Mutational analysis of a minibinder against an Aureivirga cache domain-containing protein

A phenylalanine on a helix of the target, a cache domain-containing protein from Aureivirga, was the most distinctive residue of the site examined here. In the starting model it lay between the first and third helices of a 76-residue minibinder. All structures were computed rather than measured, and every effect on binding was likewise a prediction, drawn from how a structure prediction model judged the interface.

Target sequence: MKRIFYLLIFISFISCIDDDDPAFEPVDFCPNYQICLKSSQIETLQNDLEKTRAHFDFYSTAEIVEFFKTKKEENPFLFILDSEGNVLIDNHTPYTEGQNLYESIDRITGSYYIQDIINSTSTLGENNWTSHFAENPSSEKLQQIYAIVSSIEKDGEKIIFGNKNFVEK

Starting binder sequence: GKSKEEIAGEIKKVLFYVSNNLEQMSVEELKEALQEIQELLAELEQFAGEPDAQKPIAFVRQQIRELQDVIKEREQ

Modelled complex:
Amino acid sequence: MKRIFYLLIFISFISCIDDDDPAFEPVDFCPNYQICLKSSQIETLQNDLEKTRAHFDFYSTAEIVEFFKTKKEENPFLFILDSEGNVLIDNHTPYTEGQNLYESIDRITGSYYIQDIINSTSTLGENNWTSHFAENPSSEKLQQIYAIVSSIEKDGEKIIFGNKNFVEK
Amino acid sequence: GKSKEEIAGEIKKVLFYVSNNLEQMSVEELKEALQEIQELLAELEQFAGEPDAQKPIAFVRQQIRELQDVIKEREQ
């Protein structure tokens, strides 16, 4: 009687540990961009964001996409989304371009990180910092990324734009 | 006369060309592009009294300054 009871408890415990654990690998998480990024990275991401914003003073959204789609070396951190979660430009993680990521889940945190970005830009023209984990094309590992993001209204549509970089380790 | 949208469209074509070919263009080709943008900007500036033209004009002036800096660096 008692041995059968312990065996059933043990089986349940093993199942919870092996099957229900969402963690892939131990990862270093840094909660603050000011700690995680070098000052030069922060400055670059901020300055490049303002340069991108200035292009909206002259170009339509379609022209912005056309202009920046060939600028991976000049604007390596740039990404642009529409308010539906479609990726129009993503120079730093190009594997996302042309996808709708609205329902995409950060595999480490479980968050809808594209929805978080869209929501953090609800006040037009304000800059905000966000973070999520993504596959780094250079390392082929899931690594923490920080993004500075903003939004503008262009031709009746909300457009989200940002600069993002992986945390250096 | 050309509309401000038509003038802006012509400027966009030159800026796209310069941006896509910058490393292959000679100093003389860059100077020709700069002159064309400056002439088109003079036309666009006829609309400077319109509120929706002021930011576009400021952007093109900044692009001209950046192109002038590139030319200056290459002449050194």

That phenylalanine, target F58, was surrounded by A8, I11 and K12 from binder helix 1 and by P56, F59 and V60 from binder helix 3. Further along, helix 1 ran across target Y59, E63, E66 and F67 toward a loop bearing T70 and K71. Each variant was built on and compared with the best design so far, termed the template, and all mutations were in the binder.

The first variant, L15->M + F59->L, ranked far worse than the starting design. Binder F59 had rested against target A54, H55, F58 and Y59, whereas L15 on helix 1 had only grazed F58 and Y59. The variant could not be placed on the target with confidence. Loss of the broad aromatic ring at position 59 seemed the likelier cause, but the two mutations were not separated.

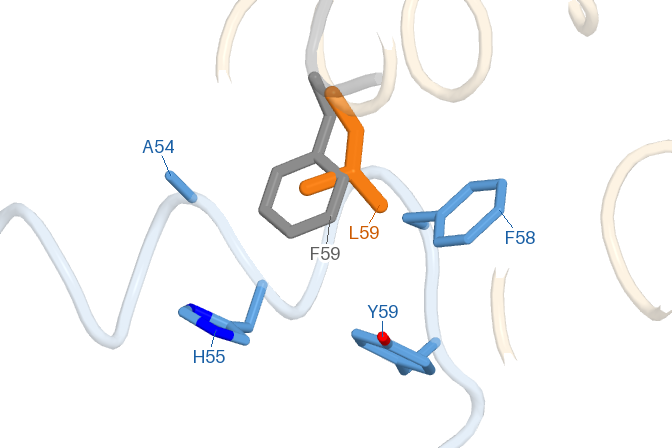
F59->L near target A54, H55, F58 and Y59, with the variant superimposed on the template's pose, the old side chain in gray, the new one in orange and target residues in blue. In every panel, a dashed line is a polar contact in that particular model; the text counts only contacts that most of the models share.

With E23->K, on helix 1, the modelled interface improved. The glutamate had made no consistent contact with the target, while the lysine formed a salt bridge with E73 in the target loop, and binder F16 ceased to touch target E63. The charge reversal could have helped by adding an attraction or by removing a repulsion between two acidic side chains. This variant became the template.

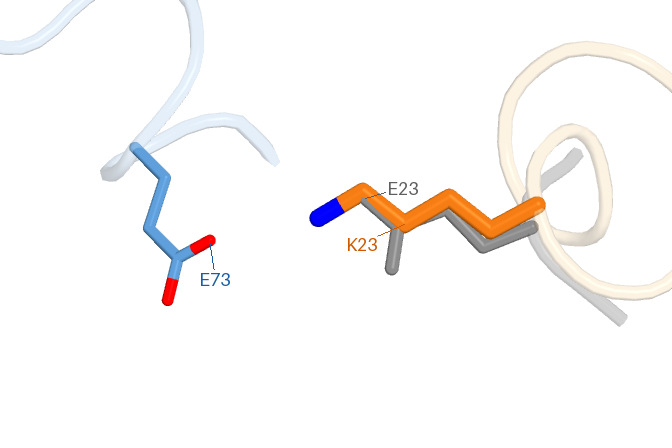
E23->K shown with target E73.

The mutation F59->W ranked far worse. The phenylalanine's contacts with target A54, H55, F58 and Y59 gave way to a complex with no reliable arrangement. Tryptophan is also aromatic but is bulkier, so the result suggested that the space beside the target helix suited a ring of a particular size and shape.

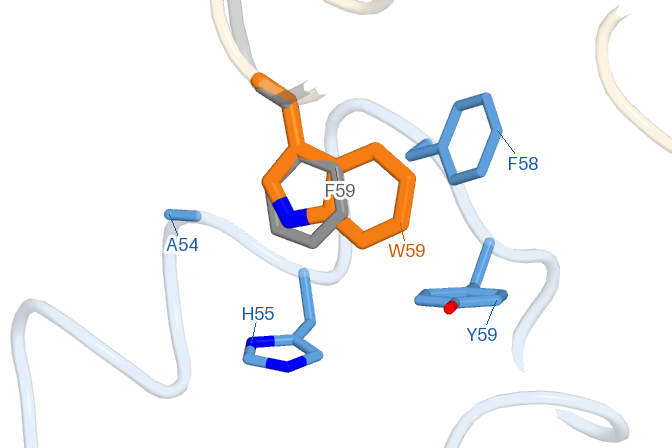
F59->W among target A54, H55, F58 and Y59, with the variant superimposed on the template's pose.

Introducing N20->D on helix 1 gave a design that ranked better. In the template the asparagine had hydrogen-bonded to target T70 and K71, and the aspartate instead formed a salt bridge with K71. Because the two side chains are nearly identical in shape, the gain probably came from setting a negative charge beside the target lysine. D20 was carried forward together with K23.

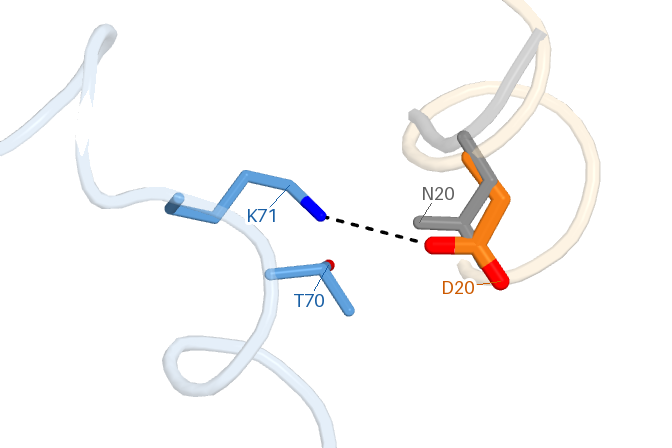
N20->D beside target T70 and K71.

The modelled interface deteriorated sharply with I11->M + F59->T. Both original residues had touched target F58, with F59 also reaching A54, H55 and Y59. In the variant the binder adopted a different pose, in which M11 had no persistent partner and T59 lay against target F29, I108 and F133. The move was consistent with disruption of the hydrophobic cluster around target F58, although neither mutation could be blamed individually.

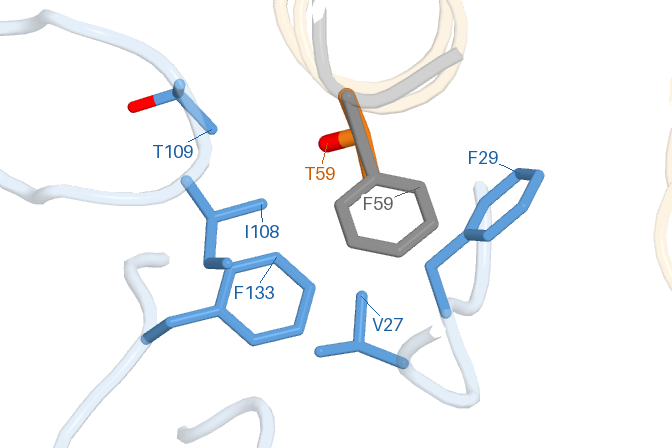
F59->T with target V27, F29, I108, T109 and F133, the template binder being superimposed on the new pose.

The variant S19->A ranked worse than the template. On helix 1, the serine had both touched target F67 and hydrogen-bonded to target K71. Alanine preserved the contact with F67 but had no hydroxyl to offer the lysine, which suggested that the polar group was useful at this edge of the aromatic surface.

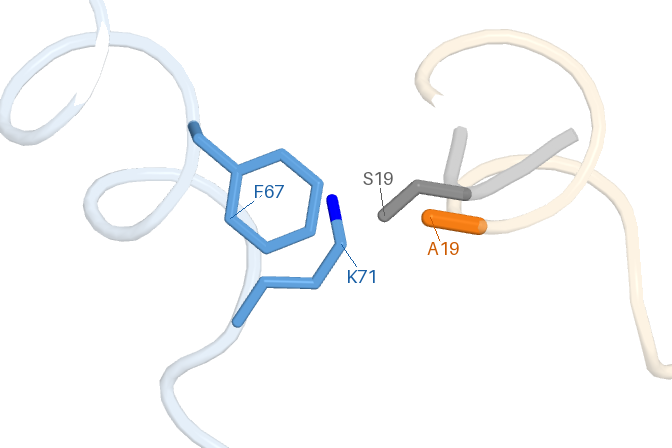
S19->A next to target F67 and K71.

Combining K12->F + P56->K produced a far worse ranking, and no dependable pose was found. Binder K12 had laid its aliphatic chain along target F58, Y59 and E63, while forming a hydrogen bond to the F58 backbone and a salt bridge with E63. Binder P56 had sat against F58. Phenylalanine could supply neither polar interaction, and lysine at position 56 brought a long, charged chain to a nonpolar contact, so either change might have been responsible.

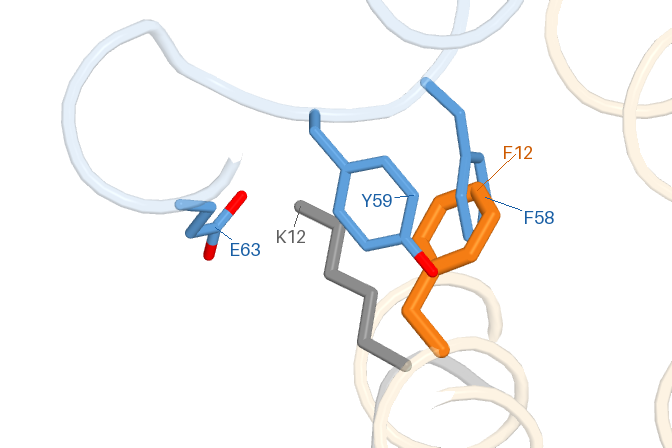
K12->F near target F58, Y59 and E63, with the variant overlaid on the template's pose.

After F16->H, the ranking was essentially unchanged. In the current template this helix 1 phenylalanine touched target Y59, E63, E66 and F67. Histidine kept the contacts with Y59 and F67, lost those with the glutamates and added a hydrogen bond to Y59. The new polar interaction may have offset the smaller contact surface, and the template retained F16.

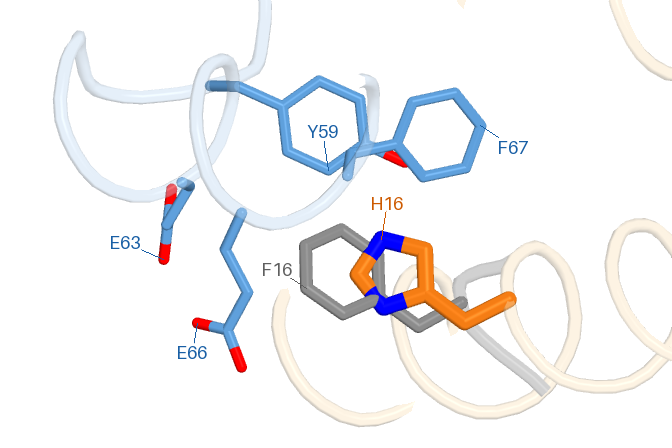
F16->H with target Y59, E63, E66 and F67.

With K55->T, on helix 3, the modelled interface deteriorated greatly. The lysine had lain against target D57, and the threonine variant had no well-defined position on the target. A short, branched residue would lose both reach and positive charge near the aspartate, and is less favorable in a helix. No salt bridge had been seen there, however, and the modest original contact did not explain the size of the effect.

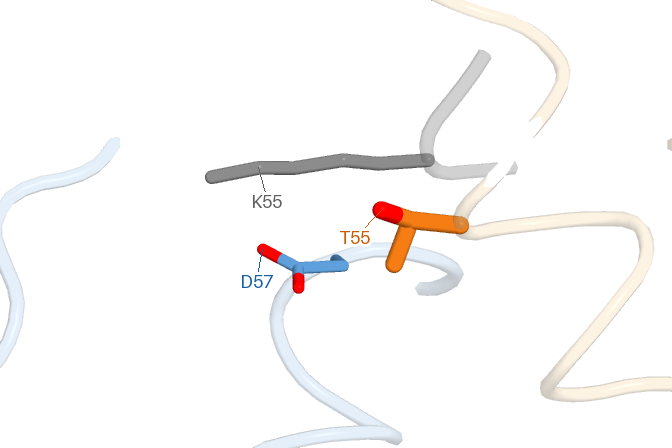
K55->T alongside target D57.

At the neighboring position, P56->V ranked far worse. The proline had contacted target F58, and with valine the binder's placement became uncertain. Since valine is also small and nonpolar, hydrophobicity alone appeared insufficient. The shape of the proline ring, or its influence on the backbone of helix 3, may have mattered.

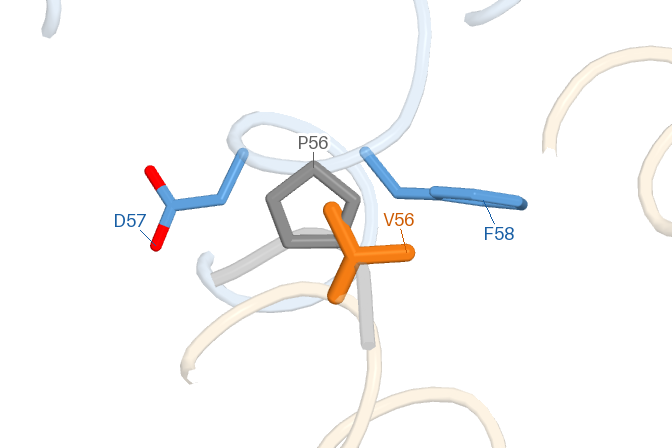
P56->V near target D57 and F58.

The double mutation L15->H + Q63->E improved the modelled interface. Where the leucine had only brushed target F58, Y59 and F67, the histidine settled against Y59 and F67 and hydrogen-bonded to Y59. Binder D20 also gained a hydrogen bond to target T70. Binder position 63, on helix 3, had no regular target contact as either glutamine or glutamate. A polar ring suits a tyrosine partner, so the contacts pointed toward H15, but no variant isolated its contribution. Both mutations entered the template.

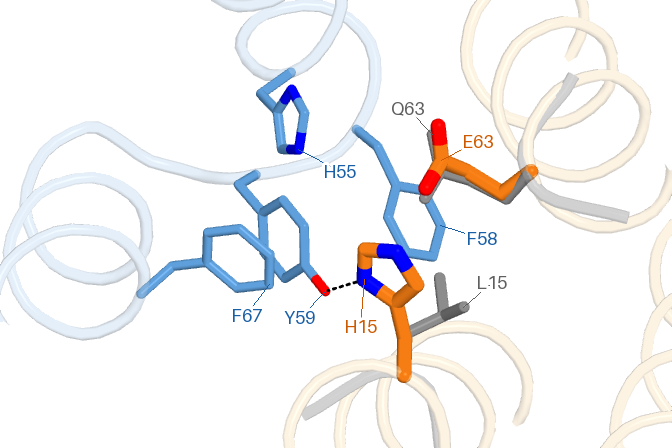
L15->H + Q63->E with target H55, F58, Y59 and F67.

The variant K23->Y ranked about level with this template. The salt bridge to target E73 disappeared, and the tyrosine made only glancing contact with target E74. The ion pair therefore seemed to contribute little in this background, although K23 stayed in the template.

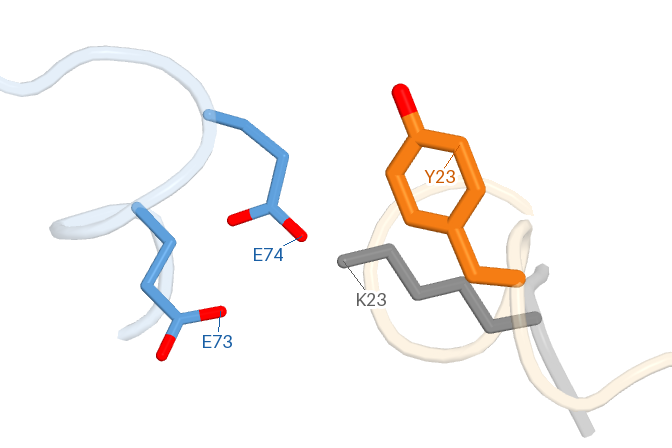
K23->Y beside target E73 and E74.

Pairing P56->V + F59->E caused a large deterioration of the modelled interface. Both original side chains had helped enclose target F58, and the variant yielded no trustworthy pose. A carboxylate would be poorly suited to the largely aromatic surface that binder F59 had covered. However, P56->V had already been very damaging alone, so the glutamate's share could not be determined.

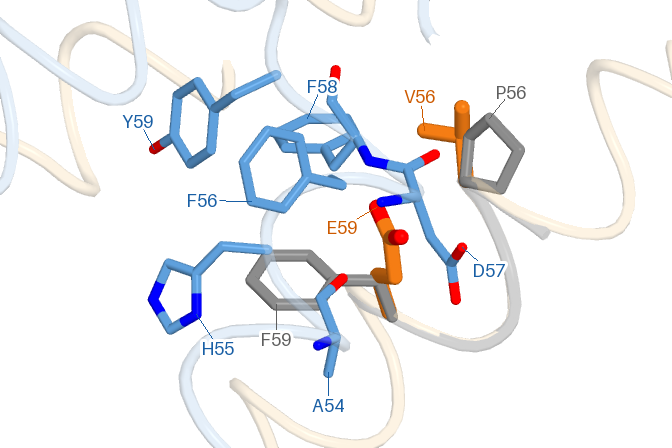
P56->V + F59->E with target residues A54 through Y59, the variant being overlaid on the template's pose.

The combination K12->R + F59->W ranked far worse. Arginine could in principle have maintained the lysine's bonds to target E63 and the F58 backbone, but the complex was too uncertain to show whether it did. Tryptophan at position 59 had given a similar outcome by itself and was a sufficient explanation, leaving the tolerance for arginine unresolved.

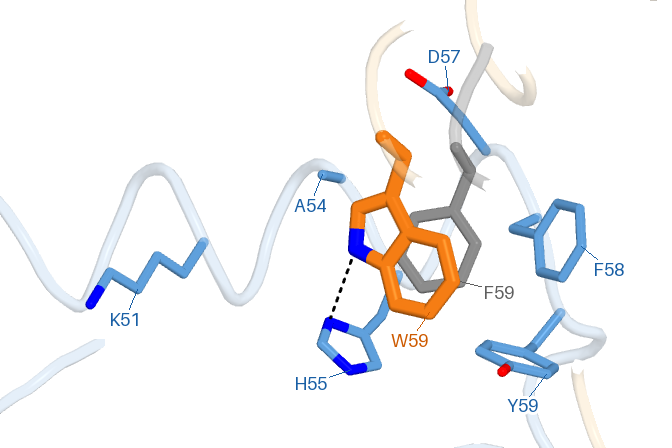
F59->W with target K51, A54, H55, D57, F58 and Y59.

Making K23->A left the ranking much as it was. Alanine gave up the salt bridge with target E73 and formed no lasting contact in its place. Taken with the tyrosine variant, this suggested that the earlier gain from E23->K owed more to removing a negative charge near target E73 than to creating an ion pair, though the template had changed in between. Lysine was again retained.

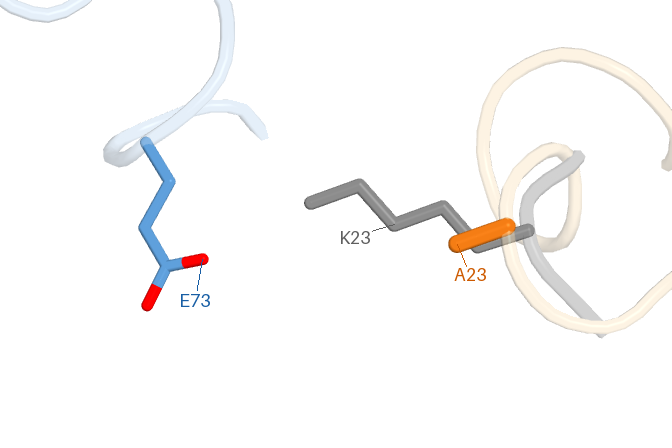
K23->A shown with target E73.

With V60->Y, the design ranked far worse. The valine on helix 3 had formed part of the wall around target F58, and the tyrosine variant could not be positioned reliably. The much larger side chain probably crowded the space occupied by the target ring or disturbed the packing between the binder helices.

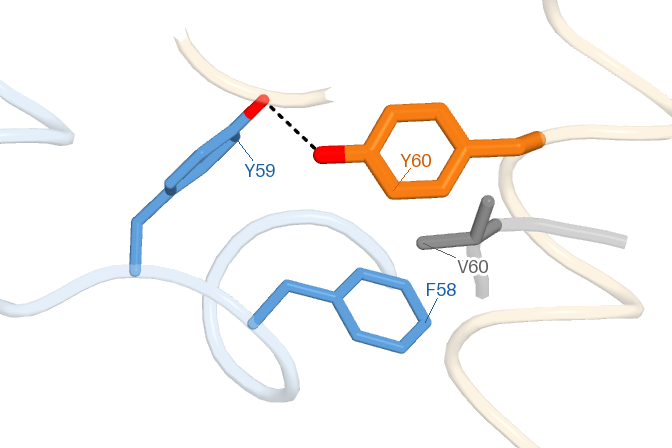
V60->Y near target F58 and Y59.

The mutation A8->I neither improved nor worsened the modelled interface appreciably. Alanine and isoleucine both touched target F58 from helix 1. This position apparently had room for a larger nonpolar side chain without gaining from it, and the template kept A8.

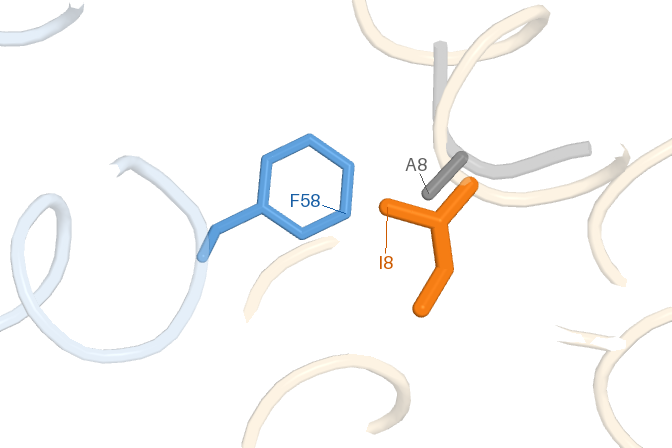
A8->I next to target F58.

The best design overall carried L15->H + N20->D + E23->K + Q63->E. It ranked far better than the starting design, and its interface was predicted with confidence.

Final binder sequence: GKSKEEIAGEIKKVHFYVSDNLKQMSVEELKEALQEIQELLAELEQFAGEPDAQKPIAFVRQEIRELQDVIKEREQ

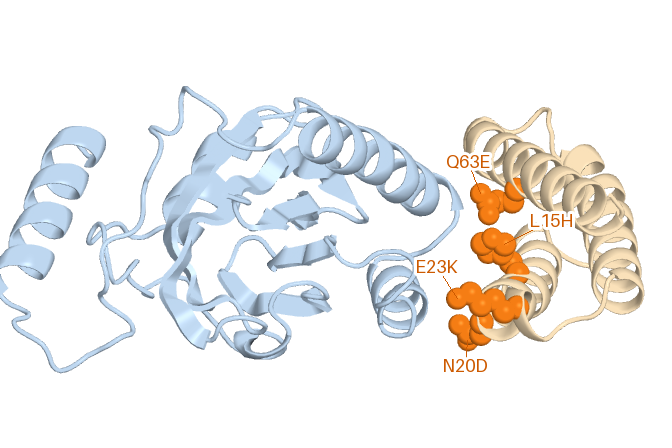
The whole final complex, with the target in pale blue, the binder in pale orange and the side chains that differ from the starting design as orange spheres.

Taken together, the predictions favored a closely fitted nonpolar enclosure for target F58, built from binder A8, I11, P56, F59 and V60. Single mutations supported proline at position 56, phenylalanine at 59 and valine at 60, as well as lysine at 55 beside target D57, while position 8 accepted alanine or isoleucine. Binder I11 and K12, the latter bonded to target E63 and the F58 backbone, appeared worth preserving on the evidence of their contacts, although neither was mutated alone.

Along the rest of helix 1, the predictions favored rings against target Y59 and F67, with histidine at position 15 (tested only alongside Q63->E) and phenylalanine or histidine at 16. Near target K71 they preferred aspartate at 20 and serine over alanine at 19, even though the serine's hydrogen bond was absent from the final model. At position 23, lysine, tyrosine and alanine served about equally. The choices to avoid, by these predictions, were a glutamate facing target E73, threonine at 55, valine at 56, and bulkier rings at 59 or 60; every variant that replaced binder F59 ranked far worse.